# Mutating a minibinder against a VOC family protein from Dorea

The target, a VOC family protein from Dorea: MGKHTAHGYLVEDVYKEAEKFTKLFGFKPARIDETFAGFPMEGKVEFFLWQWKHLEDNLGKEVMAKVKYRDQQAIRCDTPEEVDEAYEQLKAEGMEFISEPKDYEWNARCVYFLDASGHMWEIYCWTGAVPLGDLDPAKEKNGL

The starting minibinder: MFSDFLEEFVEVLFRRMEREFSELIREGDPDAEELFEEAYRFLRTFLPDEDARAIYNYFRELLRRR

Predicted structure:
Amino acid sequence: MGKHTAHGYLVEDVYKEAEKFTKLFGFKPARIDETFAGFPMEGKVEFFLWQWKHLEDNLGKEVMAKVKYRDQQAIRCDTPEEVDEAYEQLKAEGMEFISEPKDYEWNARCVYFLDASGHMWEIYCWTGAVPLGDLDPAKEKNGL
Amino acid sequence: MFSDFLEEFVEVLFRRMEREFSELIREGDPDAEELFEEAYRFLRTFLPDEDARAIYNYFRELLRRR
């Protein structure tokens, strides 16, 4: 199934929100651009900011209209095949998927679902060179 | 499994916020109140209302004692 590795917050302005989170929590982004910011944190947790418009442009307005909350939980798989396997298994168990597994421009195979409470989840695996300097893939190199 | 991740995440956020927000208050940062309300709105996106309110009340009391 993969491992729950990150909590995300879907925002309008990544730079503005990153500045607020730096002041509130003392976190500094390991990577940041207009669409996404990644924050290393203590322990086994990661945090990210993702621009709502960027995600909407890639998933579609109809899909994002189903998303009621601005949080996103991310589950990392070791292989792209595990993303598809998790999708098929959870779909067969009745999970409400709002997309199908797909390779995206940010070099990851991703699929998205809504849990029973309506919160968005991502199941993903990196599919190539990580353009954002994500420490997880570079550190472990498990996706060789 | 998932509850273990969120518990760890909230613990990190709480420790960080307790340190950083206390310093913002002590230094008299003009944005402290607005940032506090933003943090509360953020916590409400993923925490049960009861837990978010408990954290809010804790930091609200710190703000009031300055």

All structures and outcomes here are a model's predictions, plausible but untested by experiment.

## Aromatic side chains around target His7

Is the binder variant p.Phe5Ile/p.Phe9Trp predicted to be better than the starting design, worse, or tied?

Result: Far worse. In helix 1 of the binder, Phe5 lies against target His4 through His7 and Val45, while Phe9 meets target His7, Met41 and Phe47. With one ring removed and the other enlarged, the model cannot place the binder reliably. Either mutation could be responsible, and the starting design remains the current lead.

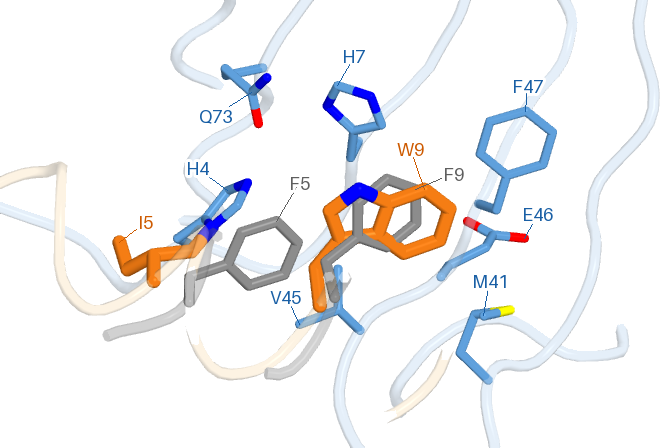
The p.Phe5Ile/p.Phe9Trp site, with old side chains in gray, new ones in orange, and target residues including His7, Met41 and Phe47 in blue. In every panel, a dashed line is a polar contact in that particular model; the text counts only contacts that most of the models share.

Which direction does predicted binding move with p.Phe46Asp?

Result: Downward. Binder Phe46, in helix 2, rests on target His7 and Asp71, and the variant has no dependable bound position. Aspartate probably gives up the ring's packing while bringing a negative charge toward target Asp71.

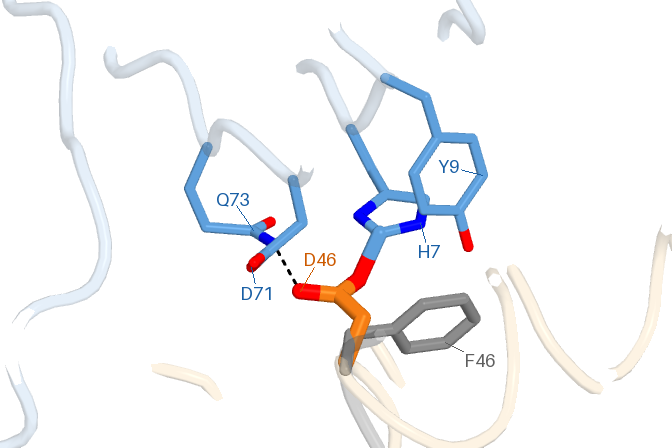
Mutation p.Phe46Asp beside target His7, Tyr9 and Asp71.

## Helix 1 and the target's loops

Would the binder be expected to bind better or worse after p.Arg16Glu?

Result: Much worse. Binder Arg16 hydrogen bonds to the backbone of target Phe25 and Gly26, lies against target Phe25 and Phe27, and forms a salt bridge with target Glu42. No convincing complex emerges with glutamate, which presumably cannot donate those hydrogen bonds and would repel the former salt bridge partner.

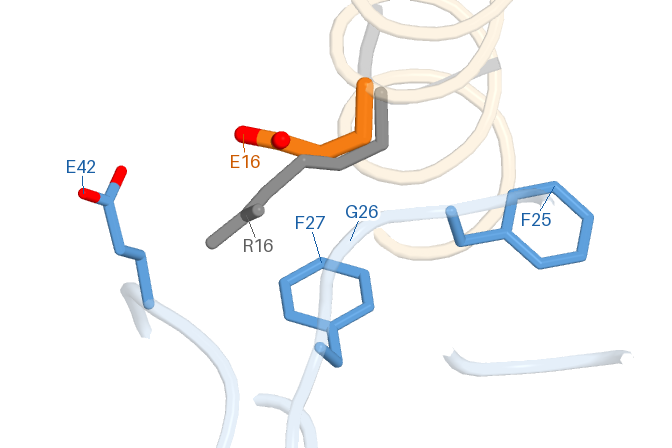
Mutation p.Arg16Glu with target Phe25, Gly26, Phe27 and Glu42.

What verdict would you give p.Glu20Gln for predicted binding?

Result: Neutral; modelled binding is about level. Like glutamate, binder Gln20 touches target Leu24, Phe25 and Gly26, and it adds a hydrogen bond to the backbone of target Lys23. Among other shifts, binder Asp29 loses its salt bridge to that lysine. Gains and losses may cancel, and the current lead keeps Glu20.

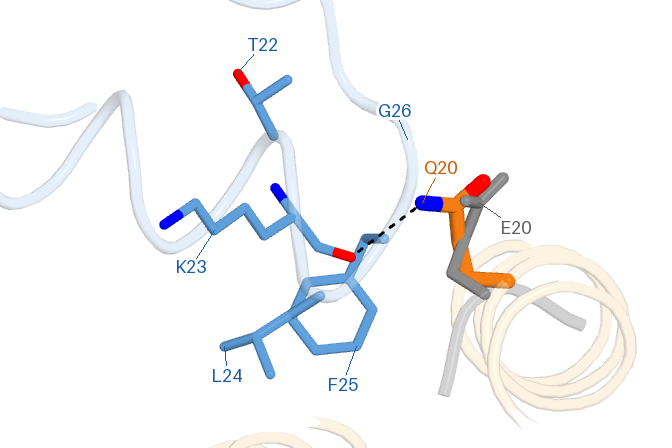
Mutation p.Glu20Gln near target Lys23, Leu24, Phe25 and Gly26.

Would you tag the prediction for p.Leu13Asn as better, worse or a tie?

Result: Worse, by a wide margin. Binder Leu13 sits against target Phe25 and Phe27, and with asparagine the binder's placement becomes uncertain. A polar amide would likely shed water between these rings without finding hydrogen bonds in return.

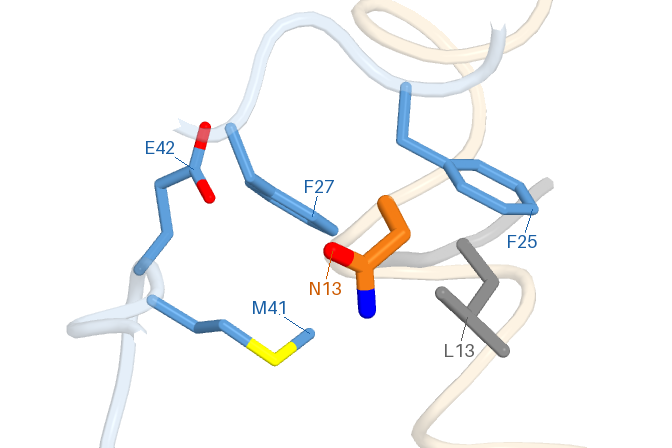
The p.Leu13Asn variant laid onto the earlier design's pose, by target Phe25, Phe27 and Met41.

Which way does computed binding go with p.Glu8Arg?

Result: Downward. Binder Glu8 touches target Val45, and the variant yields no reliable complex to compare. Because target Lys44 is in the same loop, charge repulsion is one possible cause, though the contacts do not establish it.

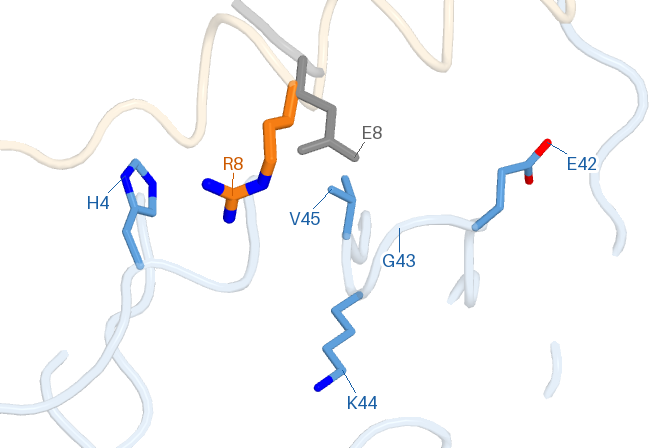
Mutation p.Glu8Arg beside target Glu42, Gly43, Lys44 and Val45.

## Helix 2 along target Leu24

Should the modelled binder bind better or worse after p.Ala39Tyr/p.Phe46Met?

Result: Worse, apparently. Binder Ala39 faces target Leu24, and binder Phe46 covers target His7 and Asp71. The double variant finds no settled position. Tyrosine may crowd a space suited to a methyl group, and methionine lacks a flat ring, but their effects cannot be separated.

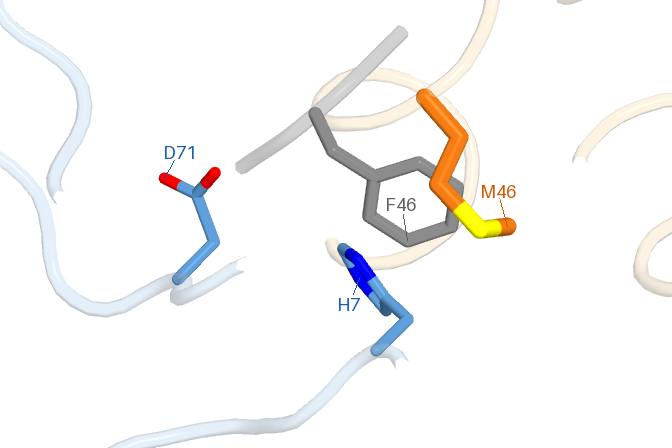
The p.Phe46Met mutation of this pair, with target His7 and Asp71.

How would you judge p.Leu35Met for predicted binding?

Result: Unfavourable; expected binding goes down. Binder Leu35 nestles against Lys20, Lys23 and Leu24 on a target helix. With methionine the model is unsure how the chains meet. A branched leucine may fit this surface better than a longer, more flexible chain.

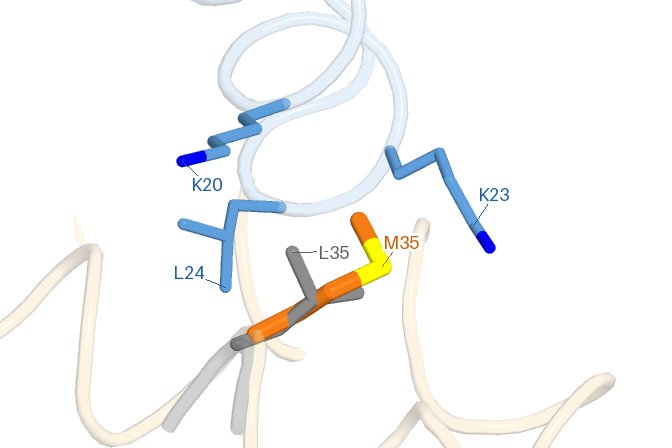
The p.Leu35Met variant overlaid on the earlier design's pose, by target Lys20, Lys23 and Leu24.

## Helix 1 across target Met41 and Val45

Better, worse or tie: what is predicted for p.Val12Leu?

Result: Worse. Binder Val12 touches target Phe27, Met41 and Glu42, whereas leucine keeps only the latter two. Neighbouring binder Leu13 also trades target Phe27 for target Phe21. The extra carbon seems to disturb how this turn of helix sits.

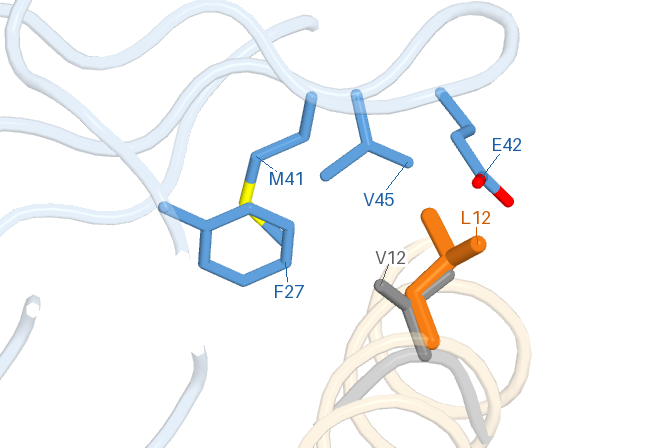
Mutation p.Val12Leu among target Phe27, Met41, Glu42 and Val45.

In which direction does p.Val12His take predicted binding?

Result: Steeply downward. No trustworthy arrangement replaces valine's contacts with target Phe27, Met41 and Glu42. Histidine is both larger and more polar, so together with the leucine variant it suggests that this position suits a small, nonpolar side chain.

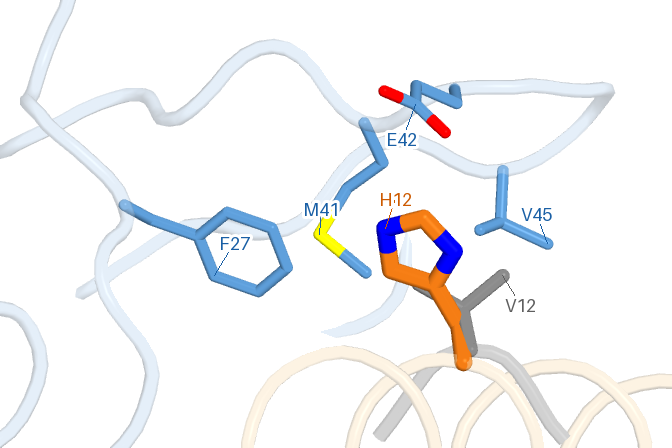
Mutation p.Val12His facing target Phe27, Met41 and Glu42.

Is binding expected to be better or worse after p.Leu13Trp?

Result: Far worse. Tryptophan is hydrophobic, like the leucine that meets target Phe25 and Phe27, yet the model cannot dock this variant with any certainty. Its double ring is probably too bulky. Read alongside asparagine, it implies that both size and polarity matter here.

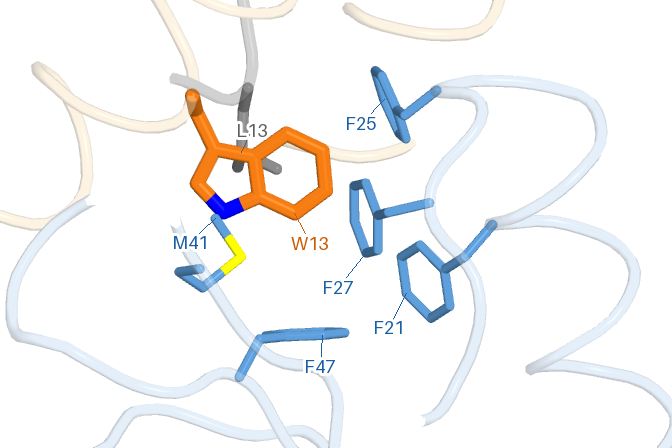
Mutation p.Leu13Trp amid target Phe21, Phe25, Phe27, Met41 and Phe47.

What verdict does p.Phe9Val earn for modelled binding?

Result: Strongly unfavourable. Binder Phe9 spans target His7, Met41 and Phe47, and valine leaves the complex poorly defined. A short side chain likely cannot reach across this patch, so the position appears to need more bulk than valine offers.

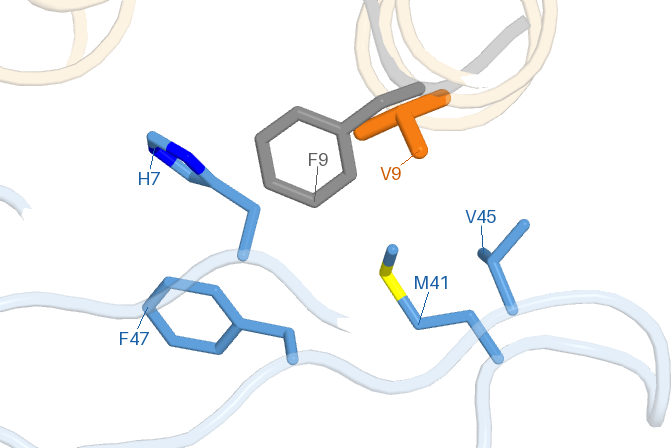
Mutation p.Phe9Val with target His7, Met41, Val45 and Phe47.

Which tag fits the prediction for p.Phe5Glu: better, worse or tie?

Result: Better. Binder Phe5 lies along target His4 through His7 and Val45, while glutamate retains only Val45. Binder Glu20 also leaves target Leu24, and binder Asp29 loses its salt bridge to target Lys23. These losses do not explain the gain, although an acid may suit the neighbourhood of target Lys44. This variant becomes the current lead.

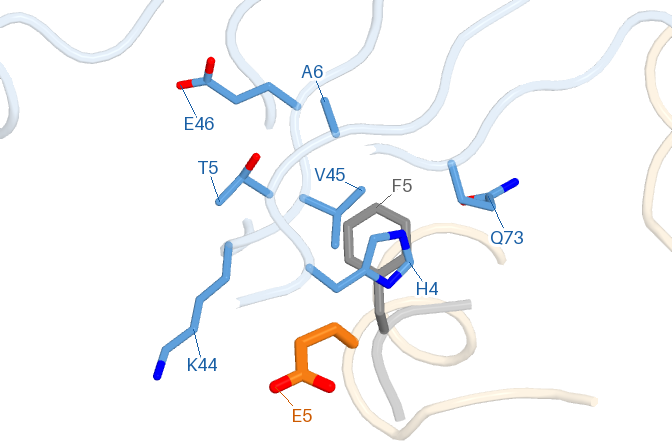
Mutation p.Phe5Glu near target His4, Lys44 and Val45.

## Helix 2 between target Tyr9 and Phe25

Where does predicted binding move when p.Phe42Leu/p.Phe46Ser is added to the current lead?

Result: Downward. Binder Phe42 contacts target His7, Tyr9, Phe21 and Phe47; leucine keeps Tyr9 and Phe21, and its backbone hydrogen bonds to that tyrosine. Binder Ser46 stays against target Asp71 and replaces ring packing on target His7 with hydrogen bonds to His7 and Tyr9. Elsewhere, binder Asp31 loses its salt bridge to target Lys23. The new polar contacts apparently fail to repay the loss of two rings, but neither mutation can be blamed alone.

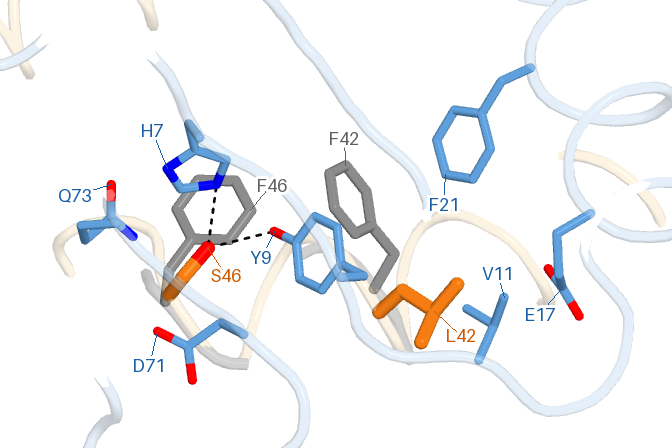
Mutations p.Phe42Leu/p.Phe46Ser by target His7, Tyr9, Phe21 and Asp71.

Would you predict better or worse binding after p.Leu43Phe?

Result: Better. Binder Leu43 has no lasting contact with the target, but phenylalanine reaches target Phe25, plausibly extending the hydrophobic interface. Binder Thr45 also gains contact with target Arg70, while binder Arg41 comes near the like charge of target Lys20. The current lead now carries p.Phe5Glu/p.Leu43Phe.

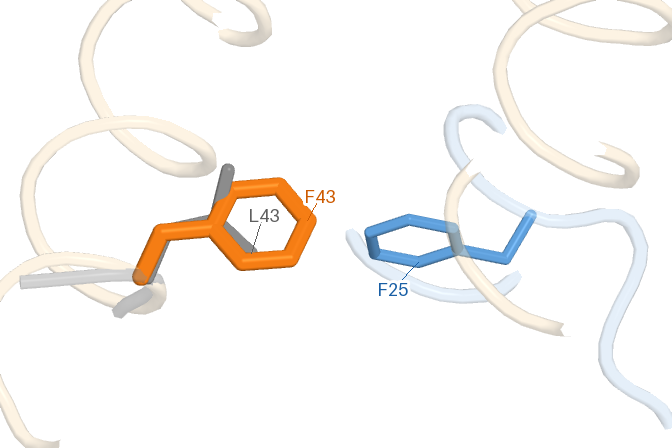
Mutation p.Leu43Phe next to target Phe25.

What is your verdict on p.Thr45Tyr for computed binding?

Result: Very unfavourable; predicted binding falls sharply. Binder Thr45 touches target Tyr9 and Arg70, and its backbone hydrogen bonds to target His119. Tyrosine keeps target Tyr9 and reaches Asp71, but loses Arg70 and the hydrogen bond. The large ring may push this stretch of binder backbone out of position.

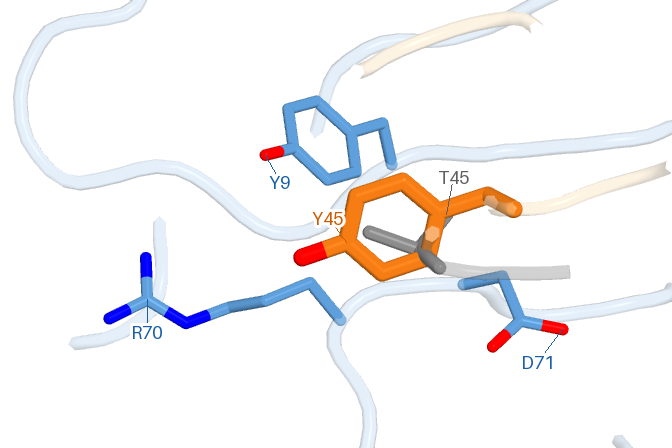
Mutation p.Thr45Tyr with target Tyr9, Arg70 and Asp71.

## Both helices over the target's strands

Does p.Phe46Leu come out better, worse or tied in the prediction?

Result: Much worse. Leucine still meets target His7 but no longer reaches target Asp71, which binder Thr45 now touches. On helix 1, binder Glu8 and Phe9 lose contacts along target Gly43 to Val45. Hydrophobic character alone seems insufficient at position 46, where the reach and flat face of phenylalanine probably matter.

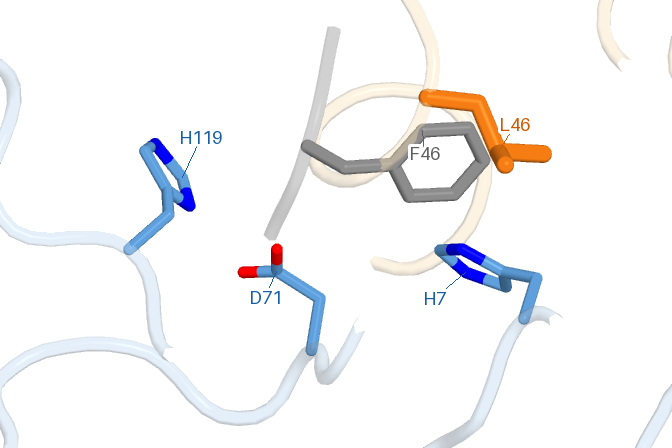
Mutation p.Phe46Leu beside target His7, Asp71 and His119.

Which direction does modelled binding take with p.Phe9Tyr/p.Leu13Phe?

Result: Downward. Both binder positions keep their packing partners, with Tyr9 adding hydrogen bonds to target His7 and Phe13 adding contact with target Phe47. However, binder Glu8 and Arg16 lose hydrogen bonds to the backbone of target Lys44 and Phe25, respectively. The added bulk may shift helix 1, though the share of each mutation is unknown.

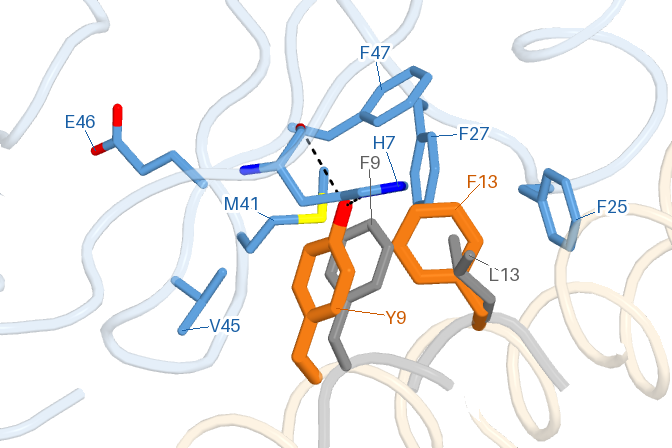
Mutations p.Phe9Tyr/p.Leu13Phe among target His7, Phe25, Phe27, Met41 and Phe47.

Is the binder predicted to bind better or worse after p.Phe36Leu/p.Thr45Ser?

Result: Far better. Neither phenylalanine nor leucine at binder position 36 keeps in contact with the target. Binder Ser45 preserves the backbone hydrogen bond to target His119 while giving up threonine's packing against target Tyr9 and Arg70, and binder Glu8 loses its hydrogen bond to target Lys44. The contacts do not account for the improvement. Easier packing within the binder or less crowding at position 45 could contribute, and both mutations are carried forward.

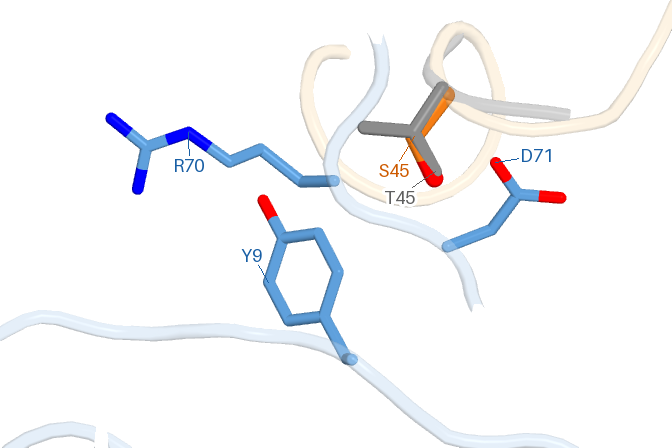
The p.Thr45Ser mutation of this pair, with target Tyr9, Arg70 and Asp71.

## The interface as a whole

The best design carries p.Phe5Glu/p.Phe36Leu/p.Leu43Phe/p.Thr45Ser and is predicted to bind far better than the starting design, with a confidently modelled interface.

Its sequence: MFSDELEEFVEVLFRRMEREFSELIREGDPDAEELLEEAYRFFRSFLPDEDARAIYNYFRELLRRR

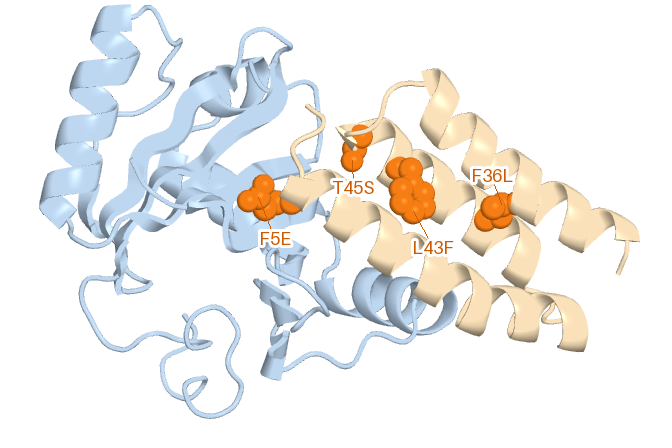
The whole final complex, with the target in pale blue, the binder in pale orange, and side chains that differ from the start as orange spheres.

On binder helix 1, the predictions favor closely sized hydrophobic side chains over target Phe25, Phe27, Met41 and Phe47: phenylalanine at 9, valine at 12 and leucine at 13. Beside them, they favor arginine at 16, which engages both the target backbone and target Glu42. At the edges, binder position 5 does better with glutamate than phenylalanine, position 8 prefers glutamate to arginine, and position 20 accepts an acid or an amide.

On binder helix 2, they favor phenylalanine at 43, against target Phe25, and at 46, against target His7 and Asp71. Binder Phe42 sits among the target's aromatic rings and also looks worth keeping, although it is changed only as part of a pair. Leucine suits position 35, and alanine probably suits 39. A small residue at 45 that preserves the backbone hydrogen bond to target His119 is favored, with serine doing best in combination with leucine at 36.

The predictions argue against adding bulk at binder positions 12, 13 and 45, making 12 or 13 polar, removing the rings at 9 or 46, and reversing the charge at 8 or 16. They appear to reward fit more than extra contacts, since a variant can gain hydrogen bonds and fare worse, or shed packing and fare better.